What does a binder meet on this stretch of the target, a DUF2690 domain-containing protein from Cyanophyceae? It meets a surface rich in aromatic rings, where tyrosines, tryptophans and phenylalanines spread over neighbouring strands and loops. A few charged residues and exposed backbone groups lie among them. The binder is a nanobody, a single antibody domain that reaches its target mainly through three loops, CDR1, CDR2 and CDR3. No measured affinities support what follows; the structures and the outcomes alike are computed predictions.

Target sequence: MKYSQFCSIGLLAALSIGLSFSSAEETLADDPQCRGASCTDRNPVEFRCDQDAVVDEEIRKSVYRRQDSEQPQEIIIQRMYSPSCQANWTRAYIPSETYLFMRQDLSNGEQPTYGLVYVTGTGYFWADSNMSSSEVTNQACVSLSTGVWFWYDRYCTIFD
Starting nanobody: QVQLVESGGGLVQAGGSLRLSCAASGRTFDIIAMGWFRQAPGKEREFVAVVEVTRGITDYAHSVKGRFTISRDNAKNTVYLQMNSLKPEDTAVYYCAVTVLGSPTRTFAYWGQGTQVTVSS

Modelled complex:
Amino acid sequence: MKYSQFCSIGLLAALSIGLSFSSAEETLADDPQCRGASCTDRNPVEFRCDQDAVVDEEIRKSVYRRQDSEQPQEIIIQRMYSPSCQANWTRAYIPSETYLFMRQDLSNGEQPTYGLVYVTGTGYFWADSNMSSSEVTNQACVSLSTGVWFWYDRYCTIFD
Amino acid sequence: QVQLVESGGGLVQAGGSLRLSCAASGRTFDIIAMGWFRQAPGKEREFVAVVEVTRGITDYAHSVKGRFTISRDNAKNTVYLQMNSLKPEDTAVYYCAVTVLGSPTRTFAYWGQGTQVTVSS
Repeated sequence: MKYSQFCSIGLLAALSIGLSFSSAEETLADDPQCRGASCTDRNPVEFRCDQDAVVDEEIRKSVYRRQDSEQPQEIIIQRMYSPSCQANWTRAYIPSETYLFMRQDLSNGEQPTYGLVYVTGTGYFWADSNMSSSEVTNQACVSLSTGVWFWYDRYCTIFD
Repeated sequence: QVQLVESGGGLVQAGGSLRLSCAASGRTFDIIAMGWFRQAPGKEREFVAVVEVTRGITDYAHSVKGRFTISRDNAKNTVYLQMNSLKPEDTAVYYCAVTVLGSPTRTFAYWGQGTQVTVSS
């Protein structure tokens, strides 16, 4: 304990000195490592936001990418929510060459992108974006490469 | 919103070289490709070169391949066009442009004001 910071000074609790203790880096390692805006662009697993995450919105879209398949395939887009982190991110079932991200709907009319992740792989697979604050109206998004030059098609949940 | 500022244009003799720069500022996290276009008097604007941010993949107009090189400095959000072996037909206003994530159209969303390149014979 740094400088014996465990509070054996219960008598001094009358002091407004907050009990100051550097107990337990293990305790800090178990807590969520960000909240709201501080989660922006951070990985949900690395920051322990995935442990209490739930799907709070989901859409499904039929897409056709000739480079992937001879027939239409279904993508799934989920908005994840972590109550402990107060953060959202995109979880999606999507093909290679896809961006996953969150968009916010700010009061000034701007809709910035956060939590951007680009994925490659074989076939269709599940992947996650990085996070955005849940304290701002937002939507979960993916952008799929069209296979033509640098163009992408975007699919998003609603803003809420 | 992304703002683009070009520099490096000027007058050069045929066979010479110039290096154009384009610095992006503002919401640069959304940029997925940065490129160069040019427009000569009386002609339509034409593609010159592009680099994709994520994979670093480049593409060039046939007329400049082998002579021009596009590159990017991620730390500065700056794209460069190294133009070697310049010809009089390279004379044009050169524009920097970016494609951003989230645009619903297949367009370059933001453009600079342009920089003049003049190649004398």

Residues are numbered sequentially along each chain, not by an antibody scheme. In the starting nanobody, CDR1 lies near the target's Thr113, Tyr99 and Phe150. CDR2 covers Trp149, Phe150 and Tyr118, and CDR3 runs from Phe101 and Leu116 across to Trp151 and Asp153. This is the first working design, and each trial changes the working design of its moment.

Q: Trial 1 makes two substitutions, Ile32 to Met in CDR1 and Arg106 to Asn in CDR3. Ile32 packs against the target's Tyr99 and Tyr152, while Arg106 lies on Trp151 and forms a salt bridge with Asp153. What happens when both change?

A: The pair is predicted to be strongly deleterious, and the working design stays as it is. Neither new residue is placed with confidence. Asn has no positive charge to offer Asp153, which probably hurts, but this trial can't separate the two substitutions.

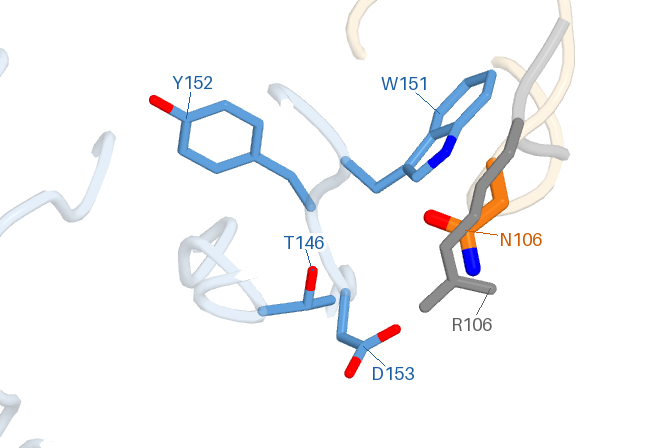
Arg106 to Asn in close-up, with the old side chain gray, the new one orange, and the target's Thr146, Trp151, Tyr152 and Asp153 blue. Only one of the repeated predictions is pictured each time, with dashes for its possible hydrogen bonds; the description keeps to bonds found in a majority of the models.

Q: Trial 2 turns to CDR2, with Glu52 to Gly. Glu52 packs against the target's Phe150. Can the binder do without this side chain?

A: The variant is expected to be a much weaker binder, so Glu52 stays. No reliable position emerges for Gly52. Glycine has no side chain to lay against Phe150, a likely part of the cost.

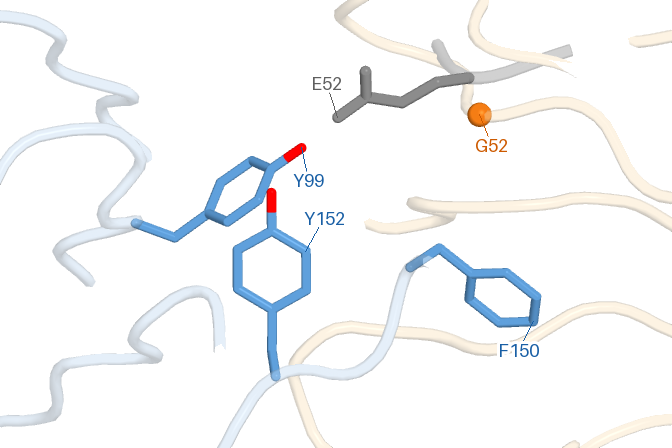
Glu52 to Gly in close-up, with the target's Tyr99, Phe150 and Tyr152.

Q: Trial 3 keeps a side chain at the same position, with Glu52 to Asn. Asn is polar and only a little smaller than Glu, but it is uncharged. Is that enough to hold the place beside Phe150?

A: This substitution, too, is predicted to be strongly deleterious, and it is not carried forward. The placement of Asn52 is uncertain. Perhaps the negative charge matters as well as the bulk, though the single contact with Phe150 doesn't explain so large a loss.

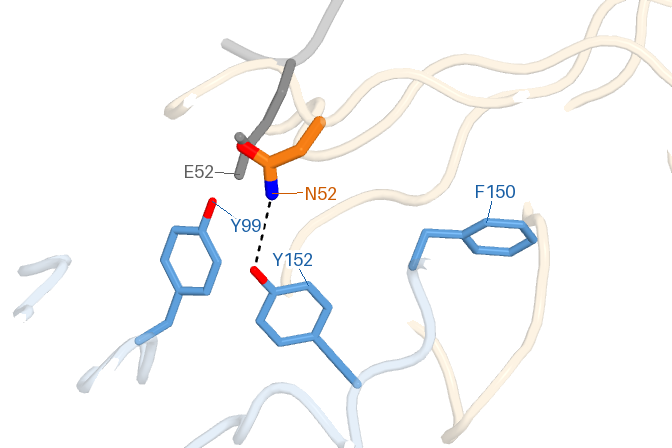
Glu52 to Asn in close-up, with the target's Tyr99, Phe150 and Tyr152.

Q: Trial 4 moves to CDR1, with Asp30 to Ser. Asp30 packs against the target's Thr113. Does a smaller, neutral side chain serve as well?

A: It is expected to be a weaker binder, by a plain margin, and the working design keeps Asp30. Ser30 holds no steady contact with the target. Its shorter, uncharged side chain probably gives Thr113 too little to meet.

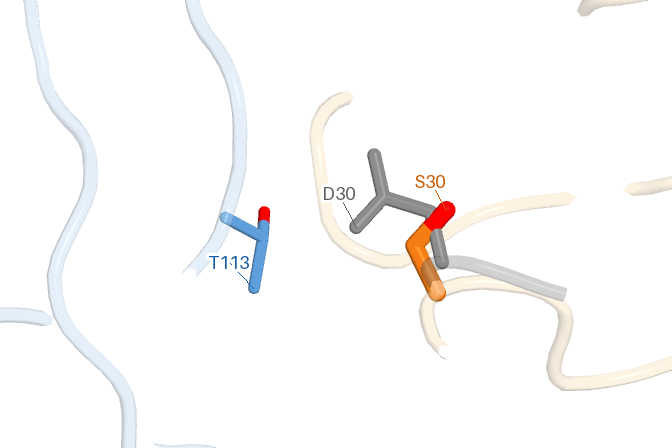
Asp30 to Ser in close-up, with the target's Thr113.

Q: Trial 5 returns to CDR2, with Thr54 to Glu. Thr54 hydrogen-bonds to the target's Tyr99 and packs against Tyr118. Is it worth risking that hydrogen bond for a longer, charged side chain?

A: The substitution is predicted to be beneficial, and Glu54 joins the working design. The hydrogen bond to Tyr99 is gone, but Glu54 now packs against both Tyr99 and Tyr118. The longer side chain probably covers more of the two rings.

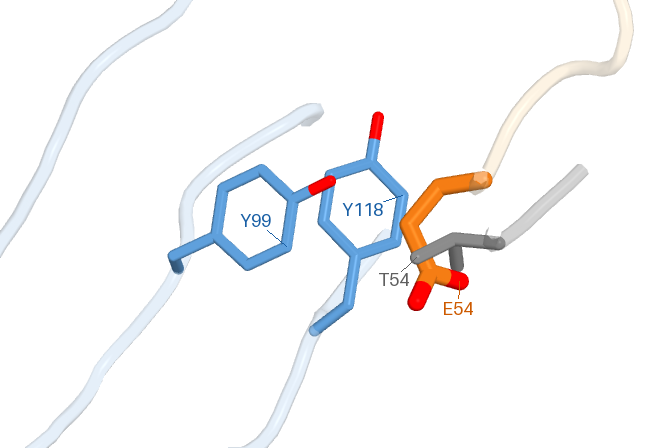
Thr54 to Glu in close-up, with the target's Tyr99 and Tyr118.

Q: Trial 6 combines Asp30 to Glu in CDR1 with Gly102 to Arg in CDR3. In the working design, Asp30 hydrogen-bonds to the target's Thr113, and the backbone of Gly102 hydrogen-bonds to Arg154. Can both positions take a larger residue?

A: Together they are expected to make a much weaker binder, and neither is kept. Both new residues lack a dependable placement. Arg102 would bring bulk and positive charge close to the target's own Arg154, a plausible problem, but the blame can't be divided between the two.

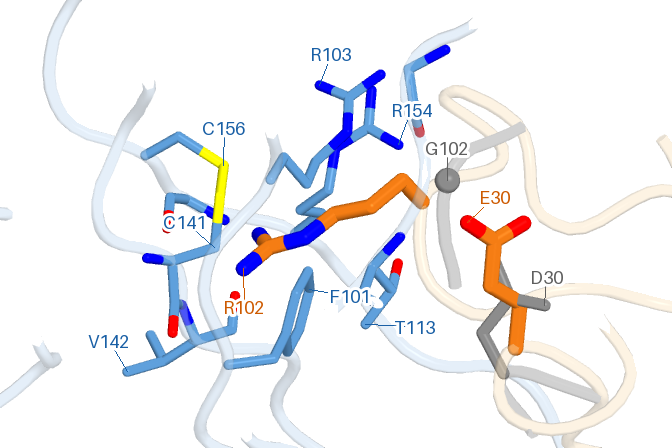
Asp30 to Glu and Gly102 to Arg, laid onto the earlier design's pose, with the target's Phe101, Arg103, Thr113 and Arg154 among the residues drawn.

Q: Trial 7 makes one substitution near the end of CDR3, Phe108 to Leu. Phe108 packs against the target's Phe150 and Trp151. Does another greasy side chain do the same work?

A: No, it is predicted to be strongly deleterious, and Phe108 stays. Leu108 has no trusted position. Leucine is hydrophobic but not aromatic, so the likely loss is a flat ring among the target's rings.

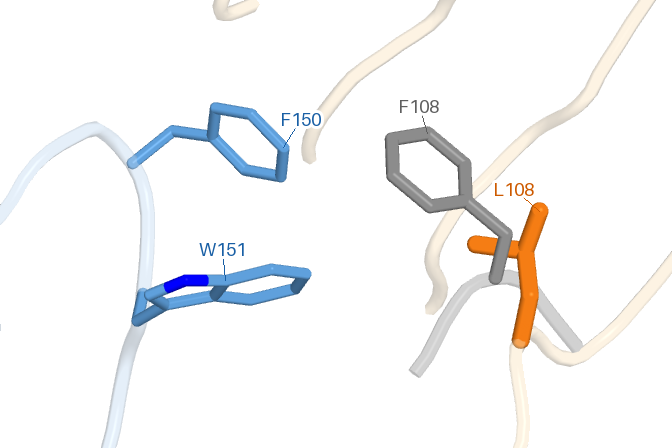
Phe108 to Leu, laid onto the earlier design's pose, with the target's Phe150 and Trp151.

Q: Trial 8 pairs Ile32 to Val in CDR1 with Ser103 to Pro in CDR3. Ile32 packs against the target's Tyr99 and Tyr152, and Ser103 has only a marginal contact with Arg154. How does the pair fare?

A: It is expected to be a much weaker binder, and the working design is unchanged. Neither Val32 nor Pro103 is confidently placed. Proline stiffens a backbone, which may disturb CDR3, yet the smaller Val32 could also contribute.

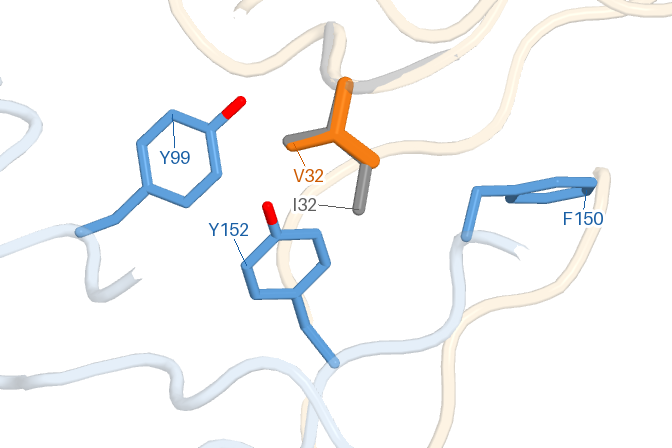
Ile32 to Val, laid onto the earlier design's pose, with the target's Tyr99, Phe150 and Tyr152.

Q: Trial 9 makes the substitution Leu101 to Gly in CDR3. Leu101 packs against the target's Tyr99, Phe101 and Leu116, and its backbone hydrogen-bonds to Arg154. How much depends on the side chain?

A: A great deal, it seems: the change is predicted to be strongly deleterious, and Leu101 remains. Gly101 finds no convincing place. Removing the side chain leaves nothing hydrophobic to fill the space between those three residues, the probable reason.

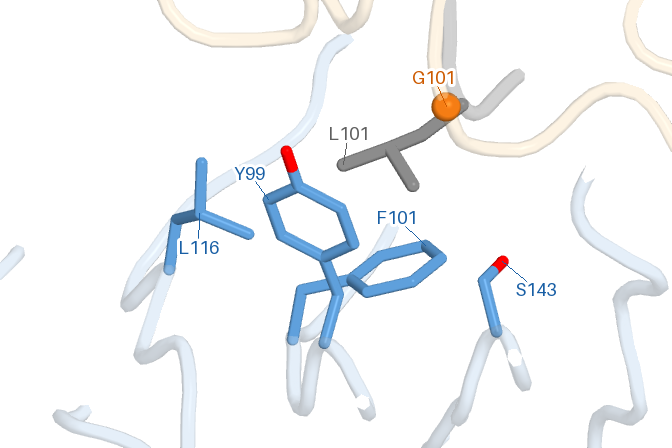
Leu101 to Gly, laid onto the earlier design's pose, with the target's Tyr99, Phe101, Leu116 and Ser143.

Q: Trial 10 repeats Glu52 to Asn, now with Glu54 in the working design. Here Glu52 both packs against the target's Phe150 and hydrogen-bonds to Tyr152. Does the new setting change the answer?

A: It doesn't. The variant is again expected to be a much weaker binder, and Glu52 is retained. Asn52 is still without a firm position. The missing negative charge remains a reasonable suspect, now with a hydrogen bond to Tyr152 at stake too.

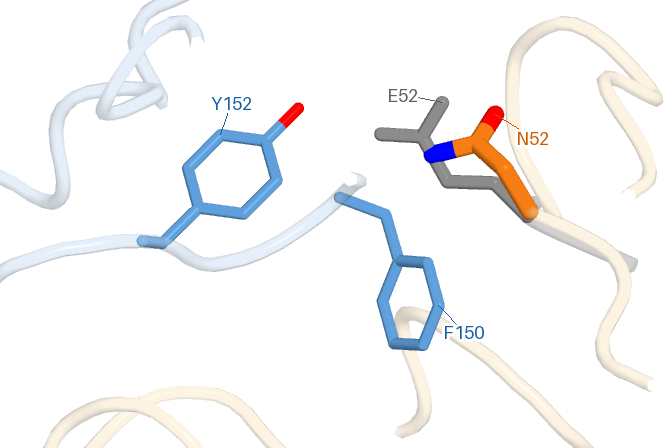
Glu52 to Asn in close-up, with the target's Phe150 and Tyr152.

Q: Trial 11 joins Glu52 to Ser in CDR2 with Arg106 to Ile in CDR3. Glu52 has the same two partners as before, Phe150 and Tyr152. Arg106 packs against Trp151 and forms its salt bridge with Asp153. Can the interface spare both charges?

A: The double change is predicted to be strongly deleterious, and it is set aside. Neither Ser52 nor Ile106 settles into a credible position. Ile106 can't pair with the charge of Asp153, and Ser52 is both small and neutral; either loss could matter, and the trial doesn't say which weighs more.

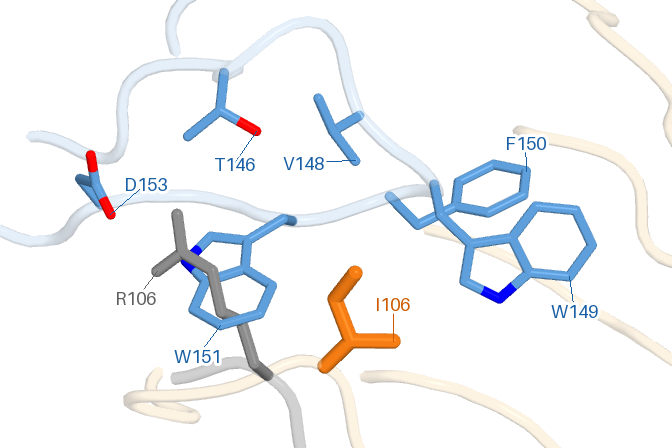
Arg106 to Ile in close-up, with the target's Trp149, Phe150, Trp151 and Asp153 among the residues drawn.

Q: Trial 12 goes back to CDR3 with a gentler change, Leu101 to Val. Leu101 still packs against the target's Tyr99, Phe101 and Leu116, with its backbone hydrogen-bonded to Arg154. Is a slightly smaller hydrophobic side chain acceptable?

A: It is predicted to be beneficial, and Val101 enters the working design beside Glu54. Val101 keeps all three packing partners and adds Thr113, though its backbone hydrogen bond to Arg154 is lost. A compact hydrophobic side chain apparently suits this spot, but the contacts alone don't show why it should surpass leucine.

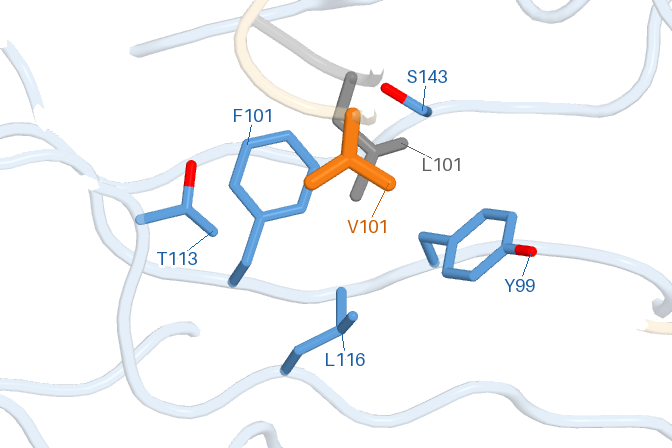
Leu101 to Val in close-up, with the target's Tyr99, Phe101, Thr113, Leu116 and Ser143.

Q: Trial 13 combines Gly102 to Arg with Thr105 to Asn, both in CDR3. The backbone of Gly102 hydrogen-bonds to the target's Arg154, while Thr105 just grazes Tyr152, Asp153 and Arg154. What do the two do together?

A: They are expected to give a much weaker binder, and the working design stays put. Both residues end up without a reliable placement. As before, a large positive side chain close to Arg154 is a likely difficulty, but Asn105 may share in the loss.

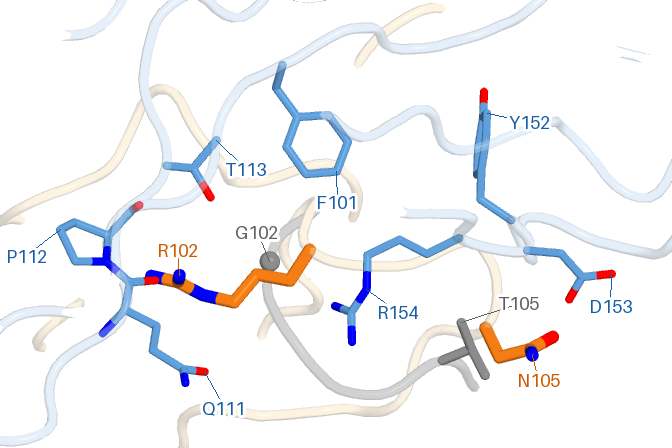
Thr105 to Asn and Gly102 to Arg, laid onto the earlier design's pose, with the target's Thr113, Tyr152, Asp153 and Arg154 among the residues drawn.

Q: Trial 14 tests Thr105 alone, with Thr105 to Ser. The old residue makes only slight contact with Tyr152, Asp153 and Arg154. Does trimming it while keeping the hydroxyl make a difference?

A: The substitution is predicted to be neutral, and the working design keeps Thr105. Ser105 packs against Asp153 and hydrogen-bonds to the backbone of Arg154, but elsewhere the binder's Arg55 loses its hydrogen bond to the backbone of Trp149. The gain and the loss may roughly cancel.

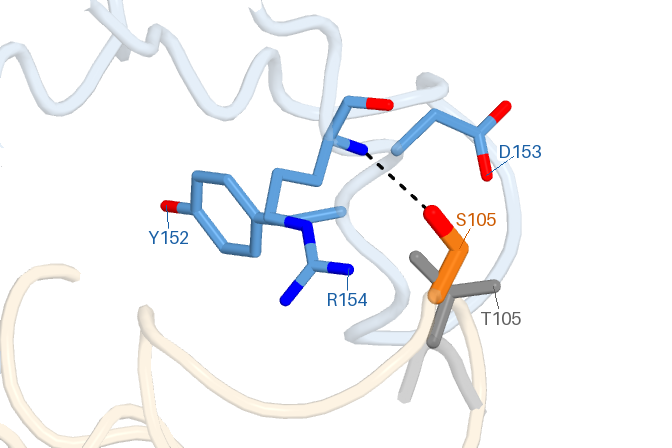
Thr105 to Ser in close-up, with the target's Tyr152, Asp153 and Arg154.

Q: Trial 15 makes two neighbouring changes in CDR1, Ile32 to Met and Ala33 to Val. Ile32 packs against the target's Tyr99 and Tyr152, and Ala33 against Phe150. What do two larger or longer hydrophobic side chains bring?

A: The pair is predicted to be beneficial, and both join the working design. Met32 and Val33 keep the partners of the residues they replace. Around them, Glu52 packs against Tyr152, the backbone of Val101 hydrogen-bonds to Ser143, and Thr105 hydrogen-bonds to the backbone of Arg154. In exchange, Arg27 loses Tyr114, Val50 loses Trp149, and Arg55 loses its hydrogen bond to Ser145. Added hydrophobic surface may help against the rings, but the credit belongs to the pair.

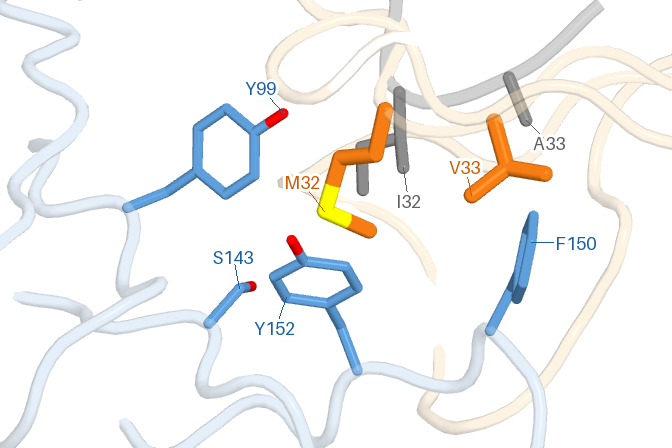
Ile32 to Met and Ala33 to Val in close-up, with the target's Tyr99, Ser143, Phe150 and Tyr152.

Q: Trial 16 makes Arg106 to Asn on its own, in a working design that already carries Met32. Arg106 packs against the target's Trp151 and forms a salt bridge with Asp153. What does the arginine contribute by itself?

A: The variant is expected to be a weaker binder, plainly so, and Arg106 stays. Asn106 still packs against Trp151, and Arg27 regains Tyr114, but the salt bridge is gone. Losing the charge that faces Asp153 is the likeliest reason.

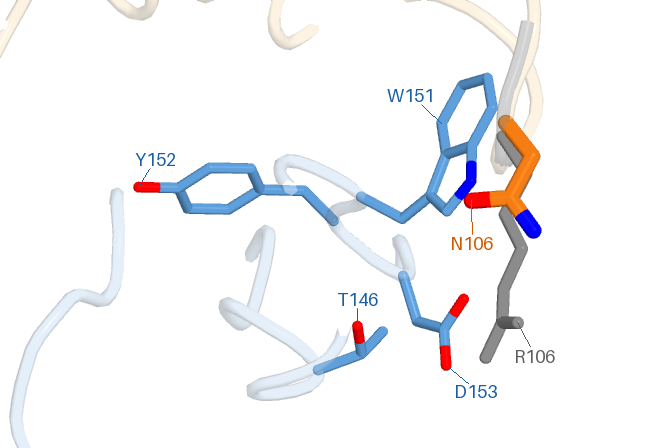
Arg106 to Asn in close-up, with the target's Thr146, Trp151, Tyr152 and Asp153.

The best design overall is therefore the one from trial 15, which carries Met32, Val33, Glu54 and Val101. It is predicted to be a far stronger binder than the starting nanobody, and its modelled interface is a confident one.

Final design: QVQLVESGGGLVQAGGSLRLSCAASGRTFDIMVMGWFRQAPGKEREFVAVVEVERGITDYAHSVKGRFTISRDNAKNTVYLQMNSLKPEDTAVYYCAVTVVGSPTRTFAYWGQGTQVTVSS

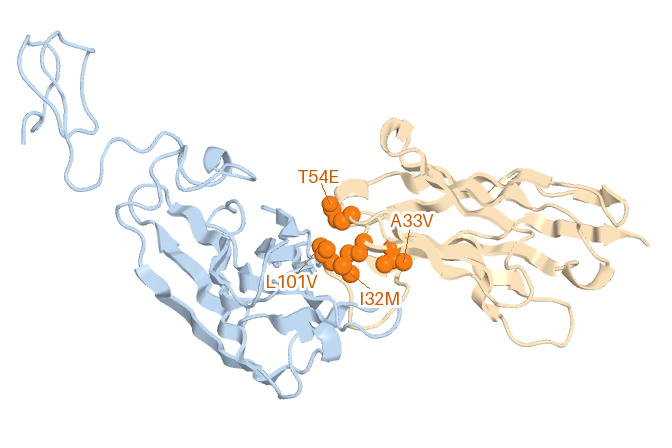
The whole final complex, with the target pale blue, the binder pale orange, and the side chains that differ from the start shown as orange spheres.

What, then, does this target want from a binder? The predictions favor hydrophobic side chains against its rings. Position 101 needs one of modest size: valine does better than leucine, and glycine fails badly. Position 108 favors an aromatic ring over leucine, the only alternative tried. Methionine at 32 and valine at 33 do well together, though their separate shares are unknown.

Charge matters in particular places. Arg106 faces the target's Asp153, and each variant without it is predicted to be weaker, although only one trial tests that loss alone. Glu52, beside Phe150 and Tyr152, is best left alone: glycine and asparagine both cost a great deal, and serine fares no better in a pair. Glu54 serves well across Tyr99 and Tyr118. Asp30 is favored over serine near Thr113, while glutamate there was tried only alongside another change.

Position 105 tolerates serine. The predictions also advise caution with arginine at 102 and proline at 103, but each was tried only in company, so those two warnings remain tentative.